# Single-residue changes in a nanobody against a RelE/StbE family toxin

The target was a type II toxin-antitoxin system mRNA interferase toxin of the RelE/StbE family, from Verrucomicrobiota.

Target sequence: MKTPRYDVEIGSNAQKQTDSLDAVIGASIERKILWLSENASSLIHRRLVGMPRNLEGLCKVRLGDYRILYWIYPEKKLIRIYRVQHRSEVYRDF

Starting nanobody (VHH), numbered sequentially: EVQLVESGGGLVQPGGSLRLSCAASGFTFLFYSMSWVRQAPGKGLEWVATIYSGSSKIDYVDSVKGRFTISRDNAKKSLYLQMNSLRAEDTAVYYCAATPYSFRSGRRGPTYRGQGTLVTVSS

Predicted complex (target, then binder):
């Protein structure tokens, strides 16, 4: 039996960050998030350690030099996308 | 270039059903809230329904609740409106619209809007 696909909520920061990328990278980010939503229940989600309390539980997934930061809520079958940034920038504000 | 192309409009009797579609291209569809807005003859634009970025939230204007269902297919970059129990007052040109996700997005008009598809509900 197939596991159900997760819903996705895109945060305003993630949207702004993706809008600032060139179209090819933006499309790749979109495809990766869809892949994440389709496979969420079968994946090991890599939690970031040492996060501030307001970012507790934040996970990451890689796409080339880019990182997608997200929360996962299995009880709601929901992924909330927090940030989409180049690896050199993604942790700067923590 | 951004395109939003509506289809599925037509003539239908009261109590009937129609399904509208909107094909999107040229932007990161997943990241946009998608709406249906309509314009009845001689009237202004009326918001009908929104399905938010991703697909996690849905809102409807009260007059269509229980009769209309908005949905989206993010892989196909498509937006839909299933309209059941149609009434004469639902007669309008229906437009597909896209807005960026934001807690303040309702304070601005849509970033993109299609050309519309006509729905006529008449005996």
């Amino acid at each position: 039996m197939k596991t159900p696909r997760y819903d996705v909520e895109i945060g305003s920061n993630a949207q702004k960050q993706t809008d600032s990328l060139d179209a090819v990278i933006g499309a790749s980010i979109e495809r990766k998030i869809l892949w994440l939503s389709e496979n969420a229940s079968s994946l090991i989600h890599r939690r970031l350690v040492g996060m501030p309390r307001n970012l507790e539980g934040l996970c990451k997934v890689r796409l080339g030099d880019y990182r997608i930061l997200y929360w996962i809520y299995p009880e709601k079958k929901l992924i909330r996308i927090y940030r989409v940034q180049h690896r050199s920038e993604v942790y700067r504000d923590f | 270039e951004v395109q939003l192309v509506e289809s599925g409009g037509g003539l239908v009797q009261p109590g009937g059903s129609l399904r509208l579609s909107c094909a999107a291209s040229g932007f990161t569809f997943l990241f946009y809230s998608m709406s249906w807005v309509r314009q009845a003859p001689g009237k202004g634009l009326e918001w009908v329904a929104t399905i938010y970025s991703g697909s996690s939230k849905i809102d409807y204007v009260d007059s269509v609740k229980g009769r209309f269902t908005i949905s989206r297919d993010n892989a196909k970059k498509s937006l839909y409106l299933q309209m059941n129990s149609l009434r004469a007052e639902d007669t309008a040109v229906y437009y597909c619209a896209a807005t960026p996700y934001s807690f303040r997005s309702g304070r601005r008009g849509p970033t993109y809007r299609g050309q519309g598809t006509l729905v006529t509900v008449s005996s």

All structures and binding outcomes were computed predictions, and none was tested experimentally.

## P100Q

With P100Q in CDR3, binding was predicted to be poorer than for the starting design, the initial parent. Pro100 only grazed target Gln15, whereas Gln100 packed against it. However, binder Phe31 lost its backbone hydrogen bond to that residue, and binder Thr28 and Leu30 lost packing, which probably outweighed the gain.

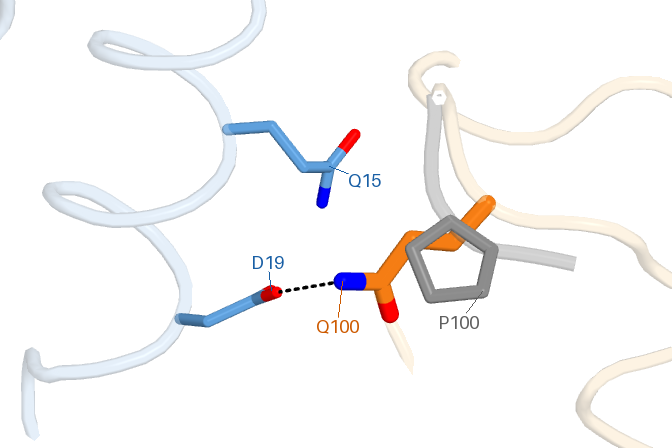
P100Q with target Gln15 and Asp19, showing the old side chain in gray, the new in orange and target residues in blue. Here and below, any dashes link polar atoms that lie close in one sampled model; a bond that most other predictions lack is treated as absent in the text.

## L30W

Once L30W was made in CDR1, predicted binding was far weaker. Leu30 had nestled against target Ile10, Glu30, Ile33 and Leu34, but the mutant could not be placed reliably. The indole was probably too large for this mostly hydrophobic site.

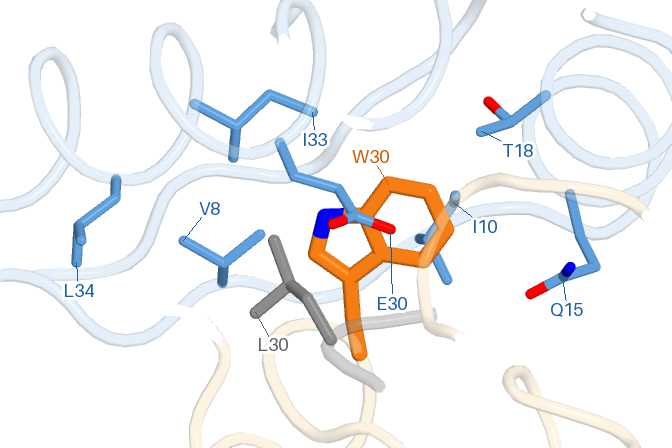
L30W with target Ile10, Glu30, Ile33 and Leu34.

## G54F

Introduced into CDR2, G54F was a major setback for predicted binding. Gly54 had only brushed target Val8 and Ile10, and the mutant had no dependable binding mode. The loop may have needed glycine's small size or backbone flexibility.

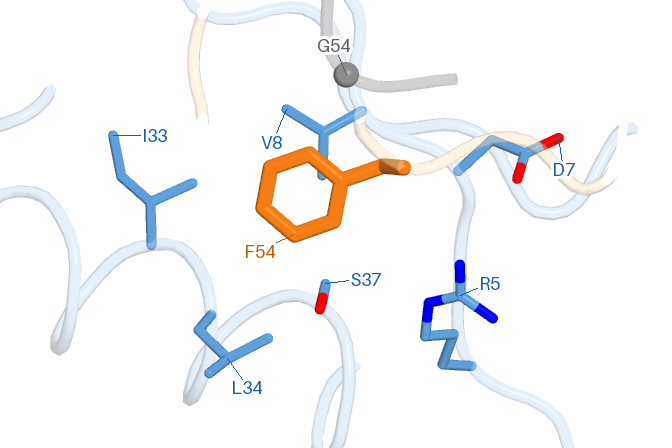
G54F with target Asp7, Val8 and Leu34.

## Y52S

With Y52S in CDR2, binding was expected to improve, and this mutant became the parent. Tyr52 had made no stable contact, whereas Ser52 hydrogen-bonded to target Asp7. The nanobody shifted, perhaps because the ring was gone: its Leu30 and Phe31 reached target Val8, and its Tyr32 hydrogen-bonded to target Gln15. The CDR1 contacts lost with P100Q were lost here too, but were apparently compensated.

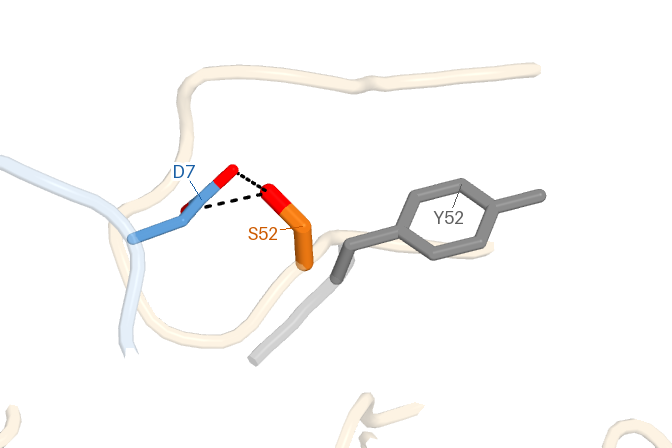
Y52S with target Asp7, the previous binder superimposed on the new pose.

## S53T

Once S53T was made in CDR2, the nanobody was predicted to bind more tightly, and Y52S/S53T became the parent. Both side chains hydrogen-bonded to the backbone of target Val8, while binder Phe31 and Tyr101 lost contacts with that strand. The contacts did not explain the gain, although threonine's branching may have steadied the hydroxyl.

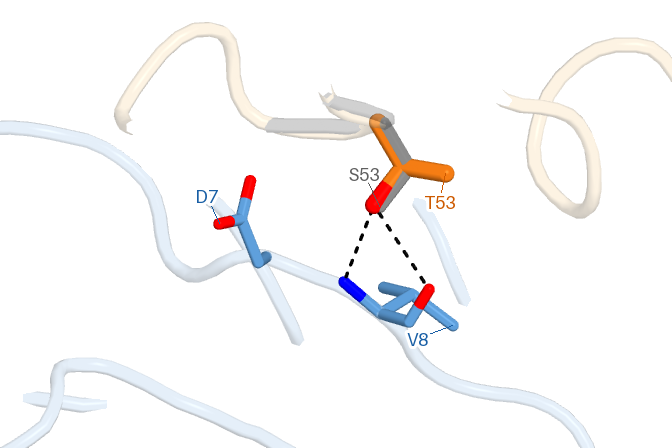
S53T with target Asp7 and Val8.

## Y101W

In CDR3, Y101W sharply impaired predicted binding. Trp101 kept tyrosine's backbone pairing with target Ile10 and added a hydrogen bond to target Glu9, but no longer lay against target Asp7. Binder Leu30 also lost its hold on target Glu30, suggesting that the larger ring disturbed CDR1.

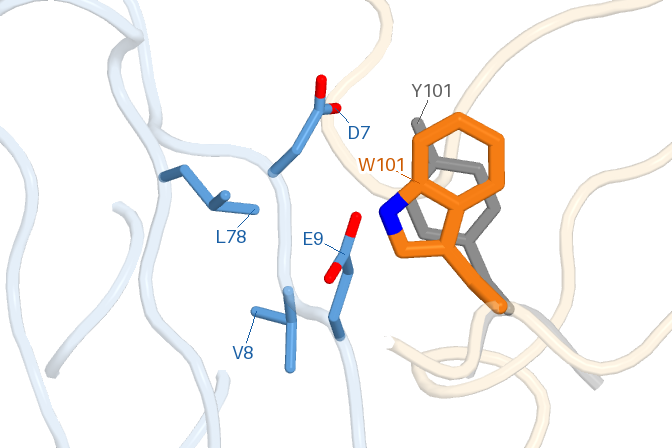
Y101W with target Asp7, Val8, Glu9 and Leu78.

## T28N

With T28N in CDR1, binding was predicted to be far poorer. Asn28 rested against target Glu30, as threonine had, and added a hydrogen bond to it, but binder Tyr32 lost its bond to target Gln15. This exchange did not readily account for so large a decline.

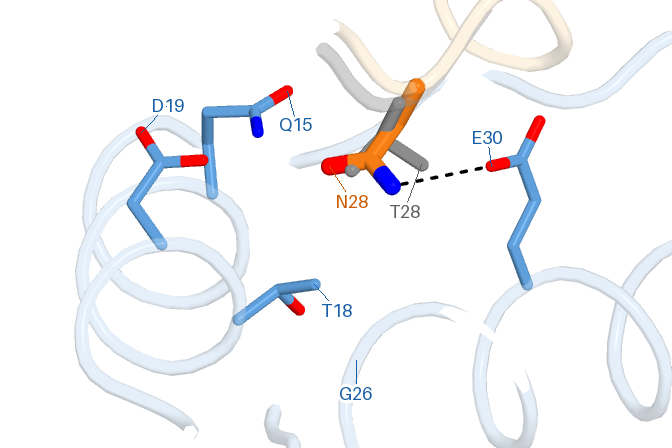
T28N with target Gln15, Thr18 and Glu30.

## F29I

Once F29I was made in CDR1, the modelled nanobody bound much more loosely. Phe29 had hydrogen-bonded to target Glu30 through its backbone, whereas Ile29 made no lasting contact, and binder Leu30 also let go of that glutamate. The phenyl ring may therefore have supported the shape of the loop.

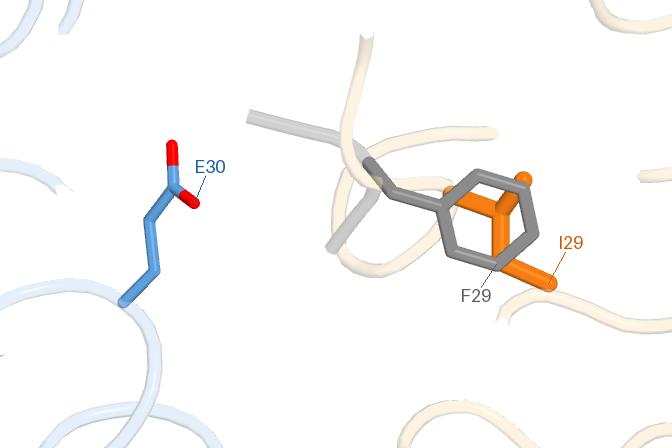
F29I with target Glu30.

## T53R

Introduced into CDR2, T53R was severely detrimental to predicted binding. Thr53 had hydrogen-bonded to the backbone of target Val8, and no convincing complex emerged with arginine. A long side chain probably could not fit so near the strand.

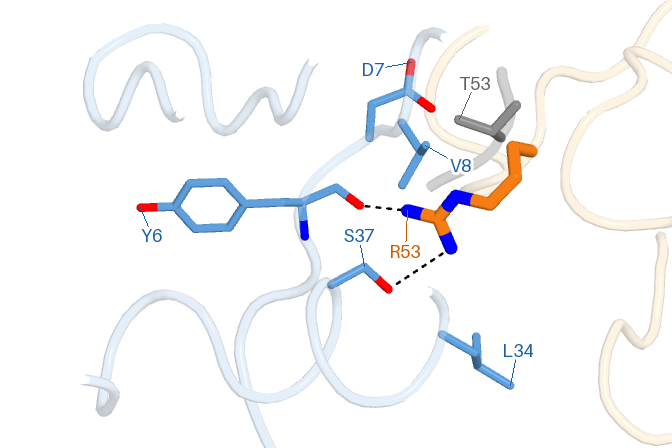
T53R with target Tyr6, Asp7 and Val8.

## T28V

With T28V in CDR1, binding was expected to be comparable, and the parent was retained. Valine sat against target Glu30 just as threonine did. Together with T28N, this suggested that a compact, β-branched shape mattered more here than hydrogen bonding.

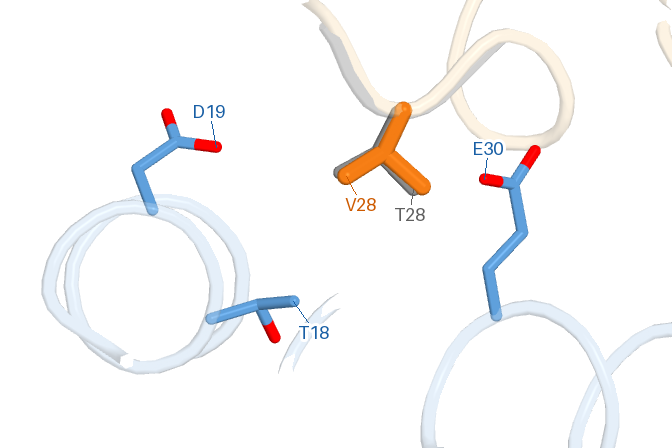
T28V with target Thr18, Asp19 and Glu30.

## F103D

Once F103D was made in CDR3, computed binding was far weaker. Phe103 had covered target Glu9, Ile10, Gly11 and Arg80, whereas Asp103 formed a salt bridge with target Lys76 and touched target Leu78. CDR1 also lost its backbone hydrogen bonds to target Glu30. An ion pair was apparently a poor substitute for broad aromatic packing.

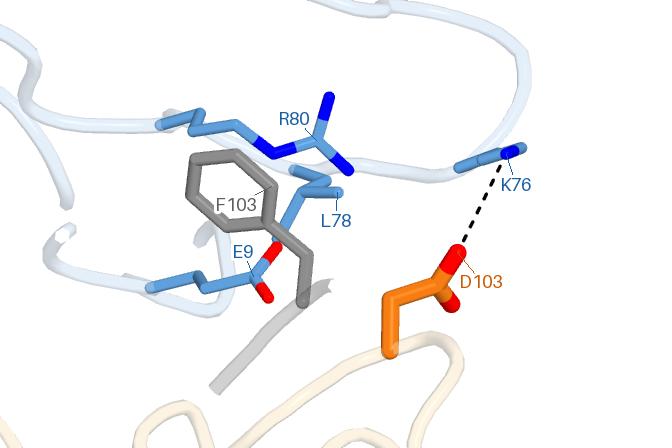
F103D with target Glu9, Lys76, Leu78 and Arg80, the parent superimposed on the new pose.

## S52R

In CDR2, S52R was a large setback for predicted binding. Arg52 lacked serine's hydrogen bond and only skimmed target Asp7 and Glu9, despite their complementary charge. Binder Tyr101 lost its backbone pairing with target Ile10, suggesting that the added bulk dislodged CDR3.

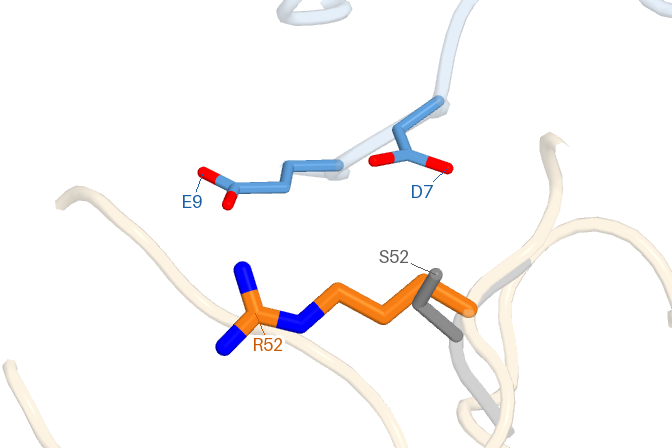
S52R with target Asp7 and Glu9.

## T53H

With T53H in CDR2, binding was predicted to be much poorer. Histidine replaced the hydroxyl that had reached the backbone of target Val8, and the mutant's position on the target became uncertain. As with arginine, crowding was a plausible cause.

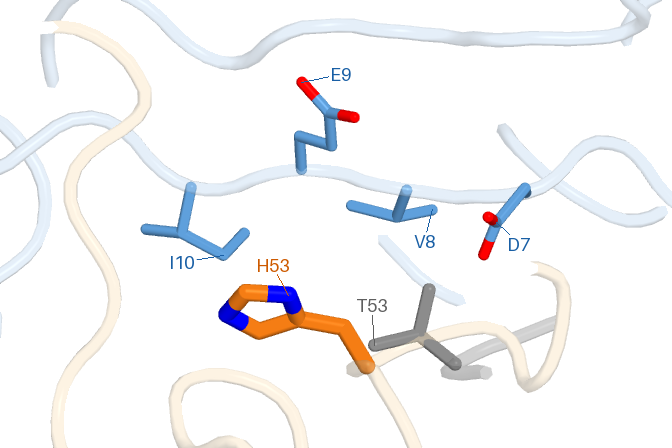
T53H with target Asp7, Val8, Glu9 and Ile10.

## S52N

Once S52N was made in CDR2, the nanobody was predicted to bind more loosely. Asn52 preserved the hydrogen bond to target Asp7, but binder Tyr101 no longer packed against that aspartate. Even a modest increase in size seemed to disturb the local fit.

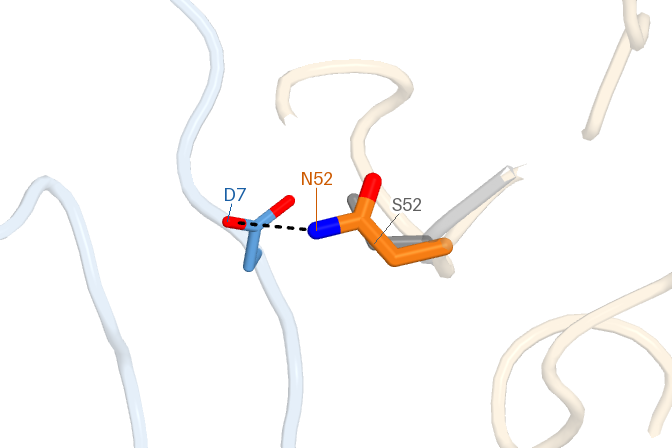
S52N with target Asp7.

## G54R

Introduced into CDR2, G54R greatly reduced predicted binding. In the parent, the Gly54 backbone hydrogen-bonded to target Asp7, whereas the mutant yielded no reliable complex. This echoed G54F and again pointed to a need for glycine.

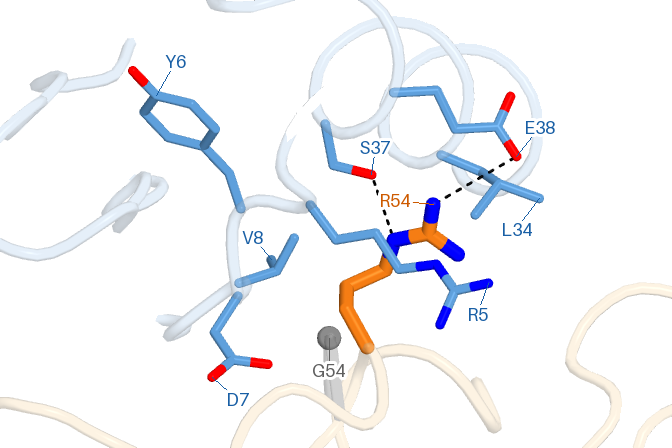
G54R with target Tyr6, Asp7, Ser37 and Glu38.

## S56R

With S56R in CDR2, binding was expected to improve, and the change was kept. Ser56 had hydrogen-bonded to target Asp7. Arg56 instead bonded to the backbone of target Arg5 and lay along target Tyr6, Asp7 and Lys77. It formed no salt bridge, so its reach and packing surface probably accounted for the gain.

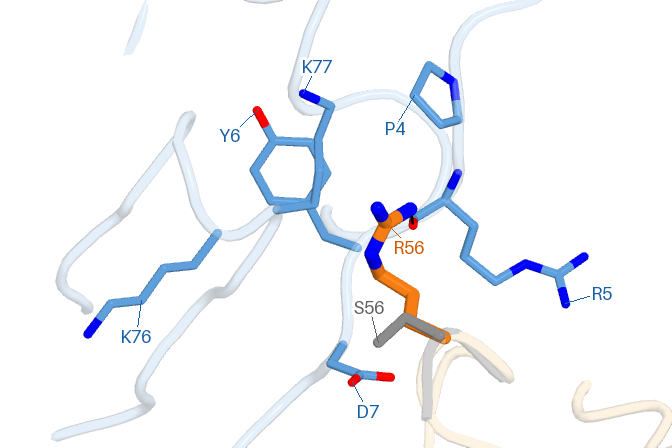
S56R with target Arg5, Tyr6, Asp7 and Lys77.

## Y52S/S53T/S56R

The best design carried Y52S/S53T/S56R, all in CDR2. It had a confidently modelled interface and was predicted to bind far better than the starting nanobody.

Final sequence: EVQLVESGGGLVQPGGSLRLSCAASGFTFLFYSMSWVRQAPGKGLEWVATISTGSRKIDYVDSVKGRFTISRDNAKKSLYLQMNSLRAEDTAVYYCAATPYSFRSGRRGPTYRGQGTLVTVSS

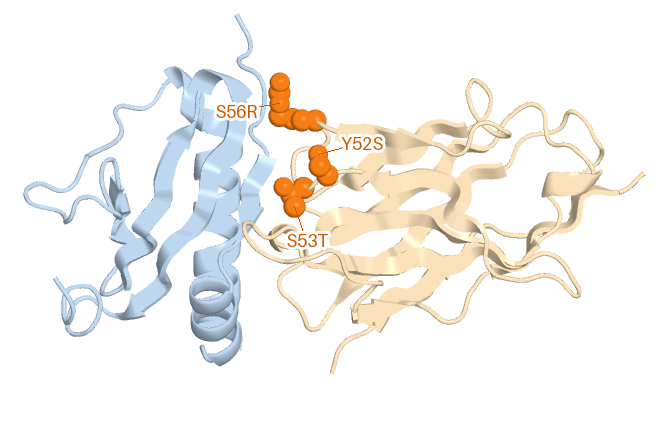
The final complex, with the target in pale blue, the binder in pale orange and the Y52S/S53T/S56R side chains as orange spheres.

Along the target strand around Asp7 and Val8, the predictions favored small CDR2 residues that made hydrogen bonds: serine at 52, threonine at 53 and glycine at 54. Position 56 benefited from a long arginine that reached the adjoining target loop. In CDR3, the aromatic Tyr101 and Phe103 covered the same strand around target Glu9 and Ile10, and each was preferred to the one alternative tried.

Against the target helices, the predictions favored a β-branched residue at binder position 28, phenylalanine at 29 and leucine at 30, with the CDR1 backbone bonded to target Glu30. Binder Phe31, Tyr32, Asn74 and Lys77 also contacted these helices but were not varied.

The changes to avoid were added bulk at binder positions 52 to 54, tryptophan at 30 or 101, asparagine at 28, isoleucine at 29, aspartate at 103 and, less severely, glutamine at 100. A new hydrogen bond or salt bridge did not by itself ensure better predicted binding, particularly when contacts elsewhere were lost.